Student: Which surface of the target does this minibinder cover?

Tutor: The target is a GrpB family protein from Lactobacillaceae, and the binder covers a hydrophobic stretch of helix, nearby loops and part of a strand. Every structure and binding effect we discuss is predicted, not measured.

Student: Here is the target: MKTEHVVVKPYNDRWPLEFAKIQTFLKKNIGYLSLRIEHVGSTAIPGLSAKPIIDIDVVISDYTNFEELKQHLFTLGYIYEGTLGIPDRHAFKYNPASSTLFLHHLYVCPLYSKELLKHLFFRDYLRQHPLACKRYGMIKQEAATLFPNDIERYIAYKKDFIISIYQQMHS

And the starting binder: QTAKKKFLRRLRLLLRRFSALVKWAKQVRRESRNDGFFSPYAWKRVKEEFKELYSDFGDLLHDYFGVQQ

Predicted starting complex, target first:
């Protein structure tokens, strides 16, 4: 049963501010285990309509301290979900009993992660190409209109455009 | 001494980061050779990370030797 409701909102100027709150929280607690904490995904791209969920990549040098990092994230309310079939991208669900932090997805990626590189390129490319950003926003709104209760079809509708962006990494 | 211990701890972290960056640069080079594709973006990121590491190393040296005076 496909019950996930897809909501796409206009870009909200608060999203960078909410990311900054989460970044500060993470730096205090696990900053010494990371190189940097990146705002990625659609909420990191000014002017782009998005689901109001902040995507975060925690960049690490390698896996030397990864078990310690997982333990600290657990105490902070994160549930480790594994790689979910994507190498060098470790997913964490944020689900504390109580929190003032904005809804977010957390990923831990080593510096050399191909998925991290894709996340950063996607953000940087759309920040620098307003017509592509506008096109992607229209495609998302179309997908949300066509598949308001079918997250899988919503994602699939956007897939070819996302692939076309990633193909620019090699030009 | 405490200042020396702090310096050595920070230095070890920078050296670990350097090792990871070298590994990553080699990976980008292998992918360019094996796939026939050069990724200007990937190489730009590698260069930026090396610049950041150099700057952080300079900060470490300044903090330790500048603080002594």
């Amino acid at each position: 049963m496909k019950t996930e409701h897809v909501v796409v909102k206009p870009y909200n100027d608060r999203w960078p501010l909410e990311f900054a709150k989460i970044q500060t929280f993470l730096k205090k607690n696990i900053g010494y285990l990371s190189l940097r904490i990146e705002h990625v995904g659609s909420t990191a791209i000014p002017g782009l309509s998005a689901k109001p969920i902040i995507d975060i990549d925690v960049v690490i040098s390698d896996y030397t301290n990864f078990e310690e990092l997982k333990q600290h994230l657990f105490t902070l309310g994160y549930i480790y979900e594994g790689t979910l079939g994507i190498p060098d991208r470790h997913a964490f669900k944020y689900n504390p009993a109580s929190s003032t932090l904005f809804l977010h997805h957390l990923y831990v990626c080593p510096l050399y992660s191909k998925e991290l590189l894709k996340h950063l390129f996607f953000r940087d490319y759309l920040r620098q190409h307003p017509l592509a950003c506008k096109r992607y926003g229209m495609i998302k709104q179309e997908a949300a209109t066509l598949f308001p209760n079918d997250i899988e079809r919503y994602i699939a509708y956007k897939k070819d455009f996302i692939i076309s962006i990633y193909q620019q990494m090699h030009s | 001494q405490t200042a020396k211990k702090k310096f050595l701890r920070r230095l070890r972290l920078l050296l670990r980061r350097f090792s990871a960056l070298v590994k990553w640069a080699k990976q980008v080079r292998r992918e360019s050779r094996n796939d026939g594709f050069f990724s200007p973006y990937a190489w730009k990121r590698v260069k930026e990370e090396f610049k950041e590491l150099y700057s952080d190393f300079g900060d470490l040296l300044h903090d330790y030797f500048g603080v002594q005076q």

In round one, do Y41N and R45E undermine what this design does well?

Tutor: Yes, severely, and no reliable pose is predicted. Binder Y41 normally lies against target L117, L120 and F121 and hydrogen-bonds to D124, while binder R45 touches target L117. Losing the ring probably outweighs any relief of repulsion near target R36.

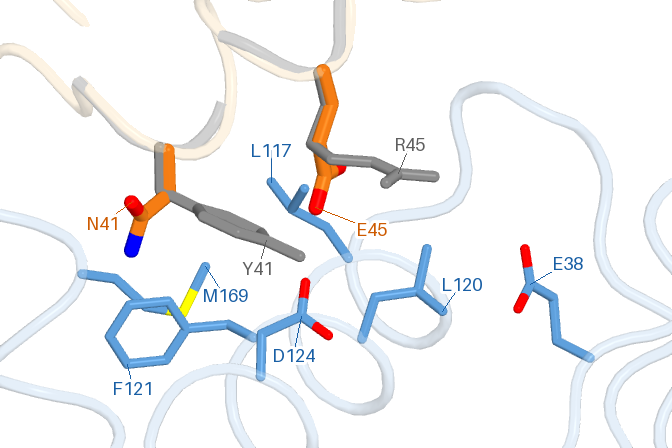
Y41N and R45E, overlaid on the earlier pose near target L117, L120 and F121, with old side chains gray, new ones orange and target residues blue. Throughout, dashed lines are the polar contacts of just the one model drawn; the text counts only contacts that most of the models share.

Student: Is binding impaired by Q27L and R45Y?

Tutor: Yes, predicted binding is impaired. Binder Q27 only grazes target Y112 and K114, and binder R45 meets target L117. The variant's placement is uncertain, so contacts don't explain the loss.

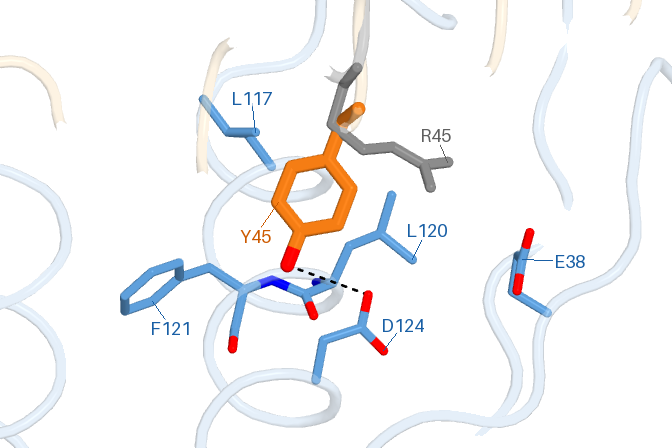
R45Y near target E38, L117 and L120.

Student: With F38H and Y41L, would the complex be more or less stable?

Tutor: Much less stable in the prediction, with no dependable pose. Binder F38 hardly reaches target H170, so I suspect position 41, where leucine lacks tyrosine's broad ring and hydroxyl.

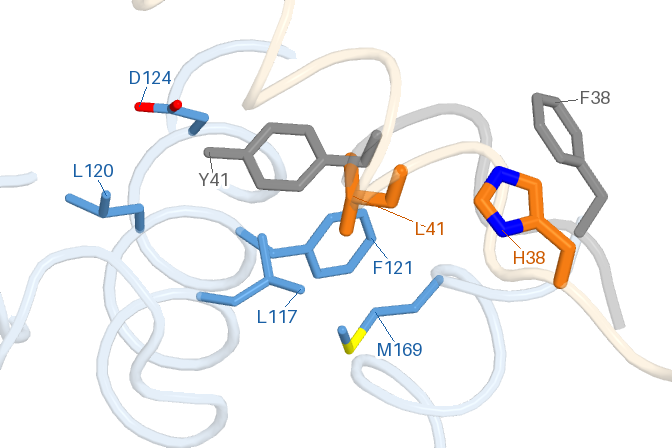
Y41L and F38H with target L117, L120, F121 and M169.

Student: Do K23D and E31L undermine the running best?

Tutor: Yes, modelled binding weakens and docking becomes uncertain. Binder K23 has no lasting contact, but E31 forms a salt bridge with target K114, which leucine cannot replace.

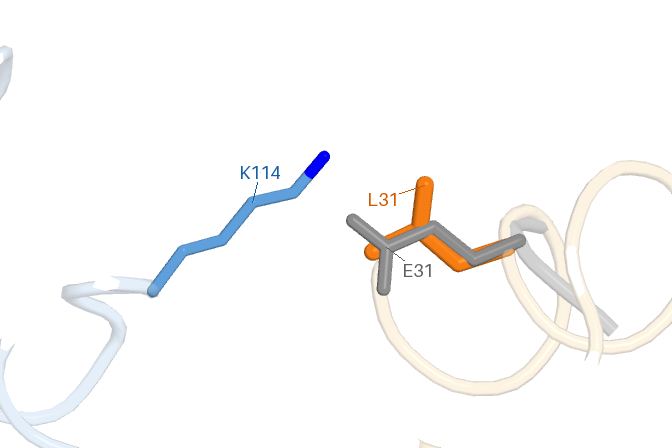
E31L, overlaid on the earlier pose beside target K114.

Student: Is binding impaired by A20I, L21I and Y41K?

Tutor: Yes, it's predicted to suffer, and no clear pose emerges. Binder A20 rests on target S61, and binder L21 on target L111. Isoleucines may fit poorly there, while lysine brings charge to the hydrophobic patch. We keep the starting design.

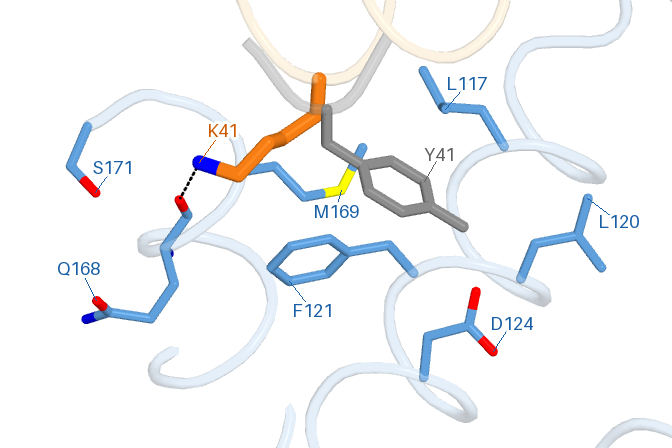
Y41K near target L117, L120, F121 and D124.

Student: Would W24L, R33K and F38Y make the complex more or less stable?

Tutor: More stable, as computed, so this becomes the running best. Binder L24 keeps tryptophan's contact with target Y112 but gives up L111. Binder A20 now reaches both, and K23 reaches target Y112, perhaps because less bulk lets the helix settle. Binder position 33 stays unengaged, and Y38 only brushes target M169 and H170.

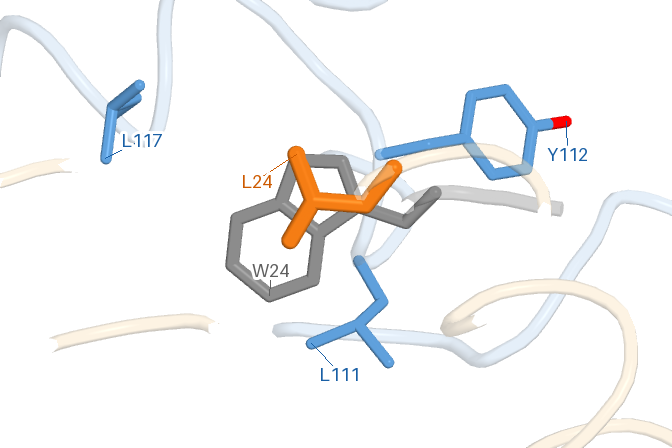
W24L with target L111, Y112 and L117.

Student: Do A20M and S39E undermine that design?

Tutor: Yes, predicted binding falls sharply. Binder M20 trades target S61 for D62, and E39 loses serine's hydrogen bond to the target M169 backbone. Other contacts shift, with binder Y41 leaving target L117. Crowding at position 20 or the missing bond could be responsible.

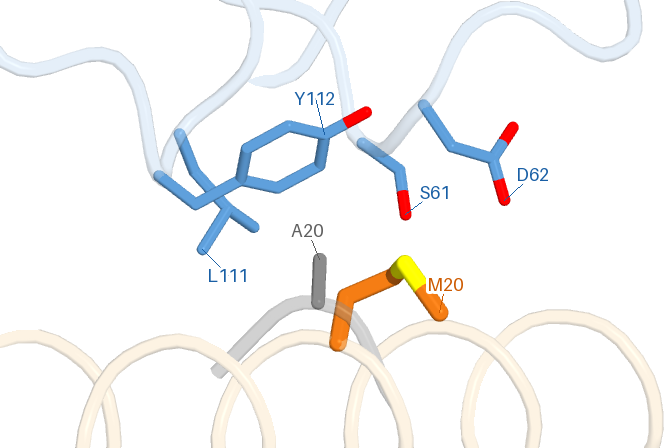
A20M among target S61, D62, L111 and Y112.

Student: Is binding impaired by L13R, N34I and Y41F?

Tutor: Yes, computed binding is impaired. Binder R13 gains packing and a backbone hydrogen bond at target Y32, while binder position 34 still has no steady partner. Binder F41 keeps tyrosine's packing but loses its hydrogen bonds. This round cannot separate their effects.

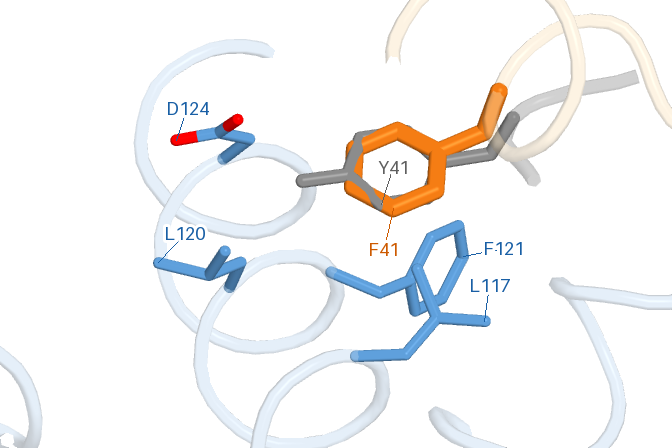
Y41F with target L117, L120, F121 and D124.

Student: If Y41S and A42D went in, would the complex be more or less stable?

Tutor: Far less stable by prediction, with no trustworthy pose. Serine removes the ring, and aspartate puts charge where binder A42 skims target L117. Both plausibly suit this oily surface poorly.

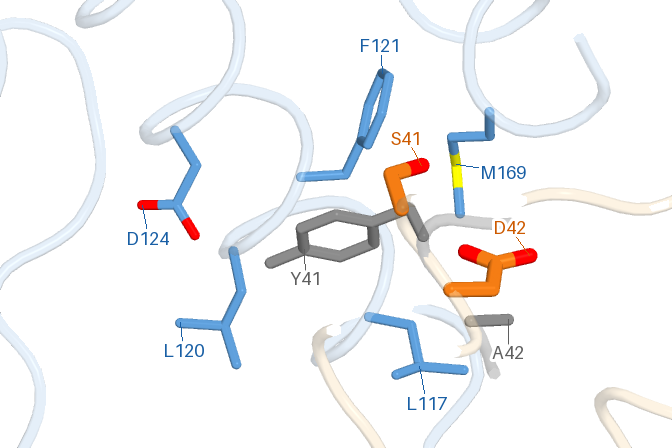
Y41S and A42D near target L117, L120 and F121.

Student: Do Q27M and Y41F undermine the running best?

Tutor: No, they're predicted to build on it, and both carry forward. Binder M27 lies against target K114, which glutamine only grazed; methionine suits lysine's hydrocarbon stem. Binder F41 still covers target L117, L120, F121 and D124. The hydroxyl thus looks dispensable, and round eight's loss may come from L13R or N34I.

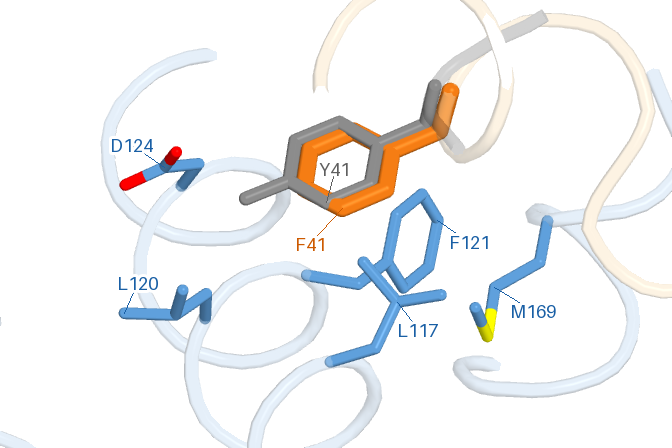
Y41F beside target L117, L120, F121, D124 and M169.

Student: Is binding impaired by L24Y and M27S?

Tutor: Yes, heavily, in the model. Binder Y24 adds target L111, but binder A20 loses target L111 and Y112, and binder S27 no longer reaches target K114. The larger ring may prop the helix away.

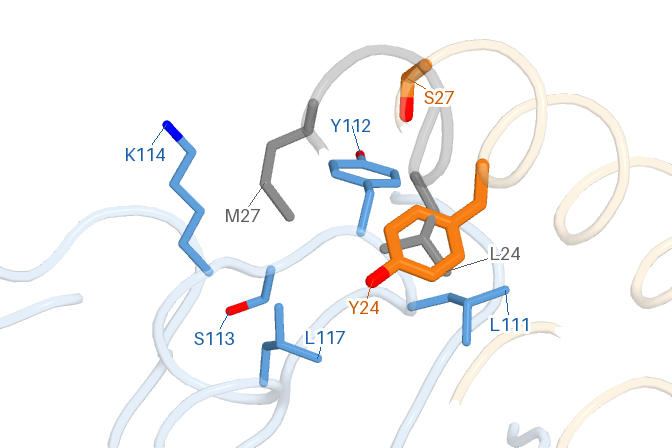
L24Y and M27S with target L111, Y112 and K114.

Student: Would R16M, E31Q and E49Q leave the complex more or less stable?

Tutor: Much less stable, the prediction says, and its arrangement is unresolved. Binder R16, E31 and E49 form salt bridges with target D62, K114 and R36, respectively. Neutral replacements remove those charge pairs, which probably matter collectively.

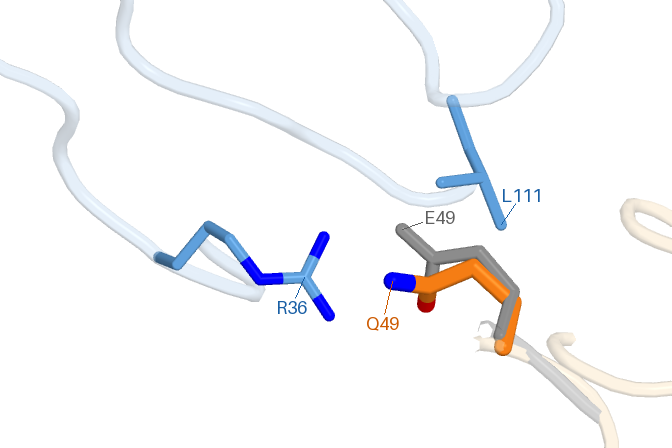
E49Q, overlaid on the earlier pose near target R36 and L111.

Student: Do L24F and E31P undermine what already works?

Tutor: Yes, expected binding drops. Binder F24 adds target L111, but binder A20 leaves target S61. Binder positions 27 and 31 lose target K114, although binder D35 picks up a salt bridge to it. Proline may also distort the helix.

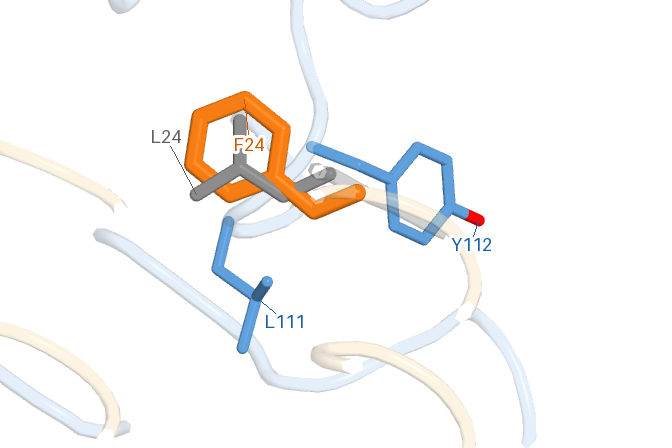
L24F beside target L111 and Y112.

Student: Is binding impaired by L21H, L24P and F41M?

Tutor: Yes, predicted binding is badly impaired, with no settled pose. Binder L21 and L24 normally cover target L111 and Y112. Histidine adds polarity, proline tends to break helices, and methionine removes the ring at 41; any could contribute.

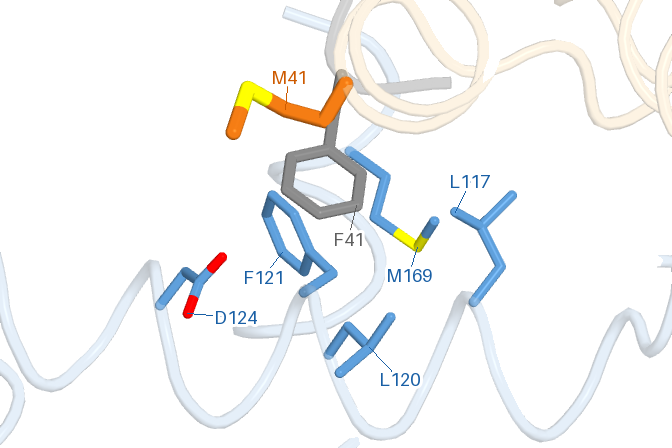
F41M, overlaid on the earlier pose near target L117, L120 and F121.

Student: With F37Y, P40M and F41L, is the complex more or less stable?

Tutor: Far less stable as modelled, and the binder cannot be placed reliably. In the running best, F37 touches target K114 and H170, and binder P40 touches target S171. Losing the ring at 41 is again a suspect, though not isolated.

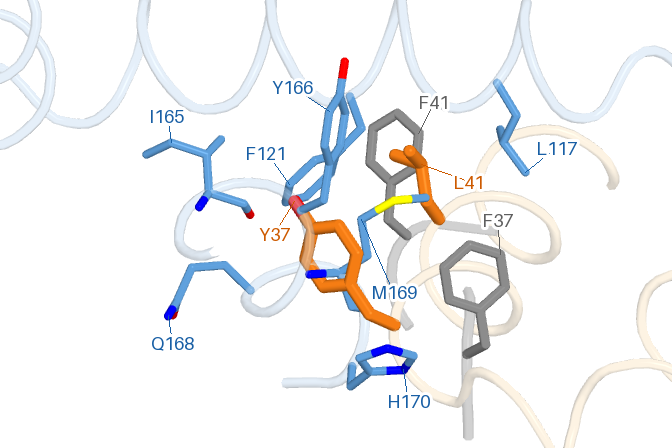
F41L and F37Y, overlaid on the earlier pose near target L117, F121 and H170.

Student: Do D35S and R45F undermine the running best?

Tutor: No, they improve predicted binding, and both stay. Binder R45 packed only against target L117, whereas F45 spans target L111, L117 and L120. Binder S35, like the aspartate, merely grazes target H170. Broader hydrophobic packing probably explains the gain, despite binder E52 losing its salt bridge to target R36.

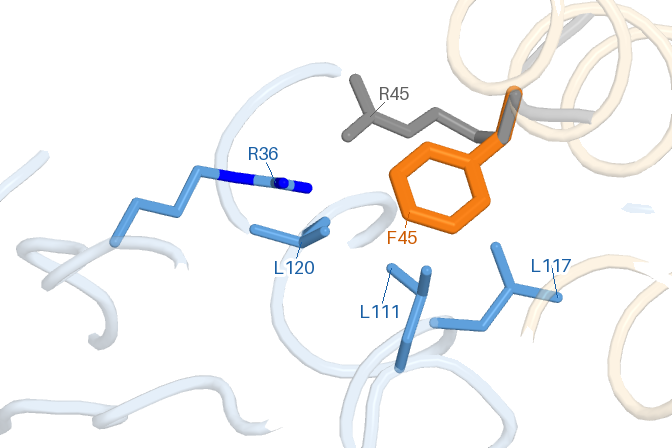
R45F among target R36, L111, L117 and L120.

Student: Which design is best overall?

Tutor: That one, predicted to bind far better than the start. It carries W24L, Q27M, R33K, D35S, F38Y, Y41F and R45F: QTAKKKFLRRLRLLLRRFSALVKLAKMVRRESKNSGFYSPFAWKFVKEEFKELYSDFGDLLHDYFGVQQ

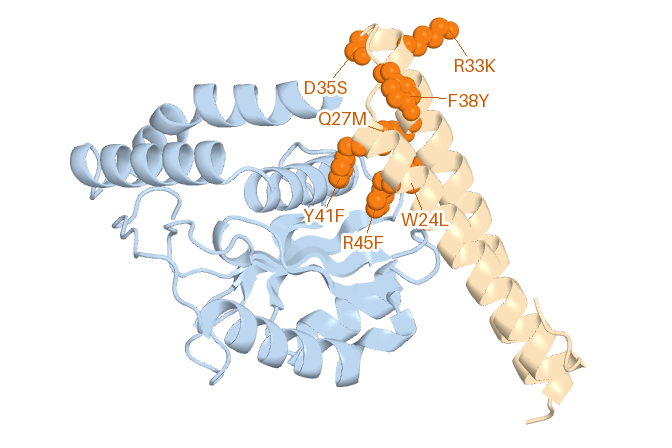
The final complex, with the target pale blue, the binder pale orange and side chains that differ from the start as orange spheres.

Student: So what does this target want from a binder?

Tutor: The predictions favor phenylalanines at binder positions 41 and 45, together covering target L111, L117, L120 and F121. On the binder's first helix, they favor small A20 with leucines at 21 and 24 against target L111 and Y112, and methionine at 27 along target K114. Around that core, they favor keeping binder R16, E31 and E49 paired with target D62, K114 and R36, and binder S39 bonded to the target M169 backbone.

Because the mutations come in groups, each preference is an inference. Still, the predictions argue against a nonaromatic residue at binder position 41, extra bulk at 20 or 24, proline within the first helix, and neutralizing the salt bridges.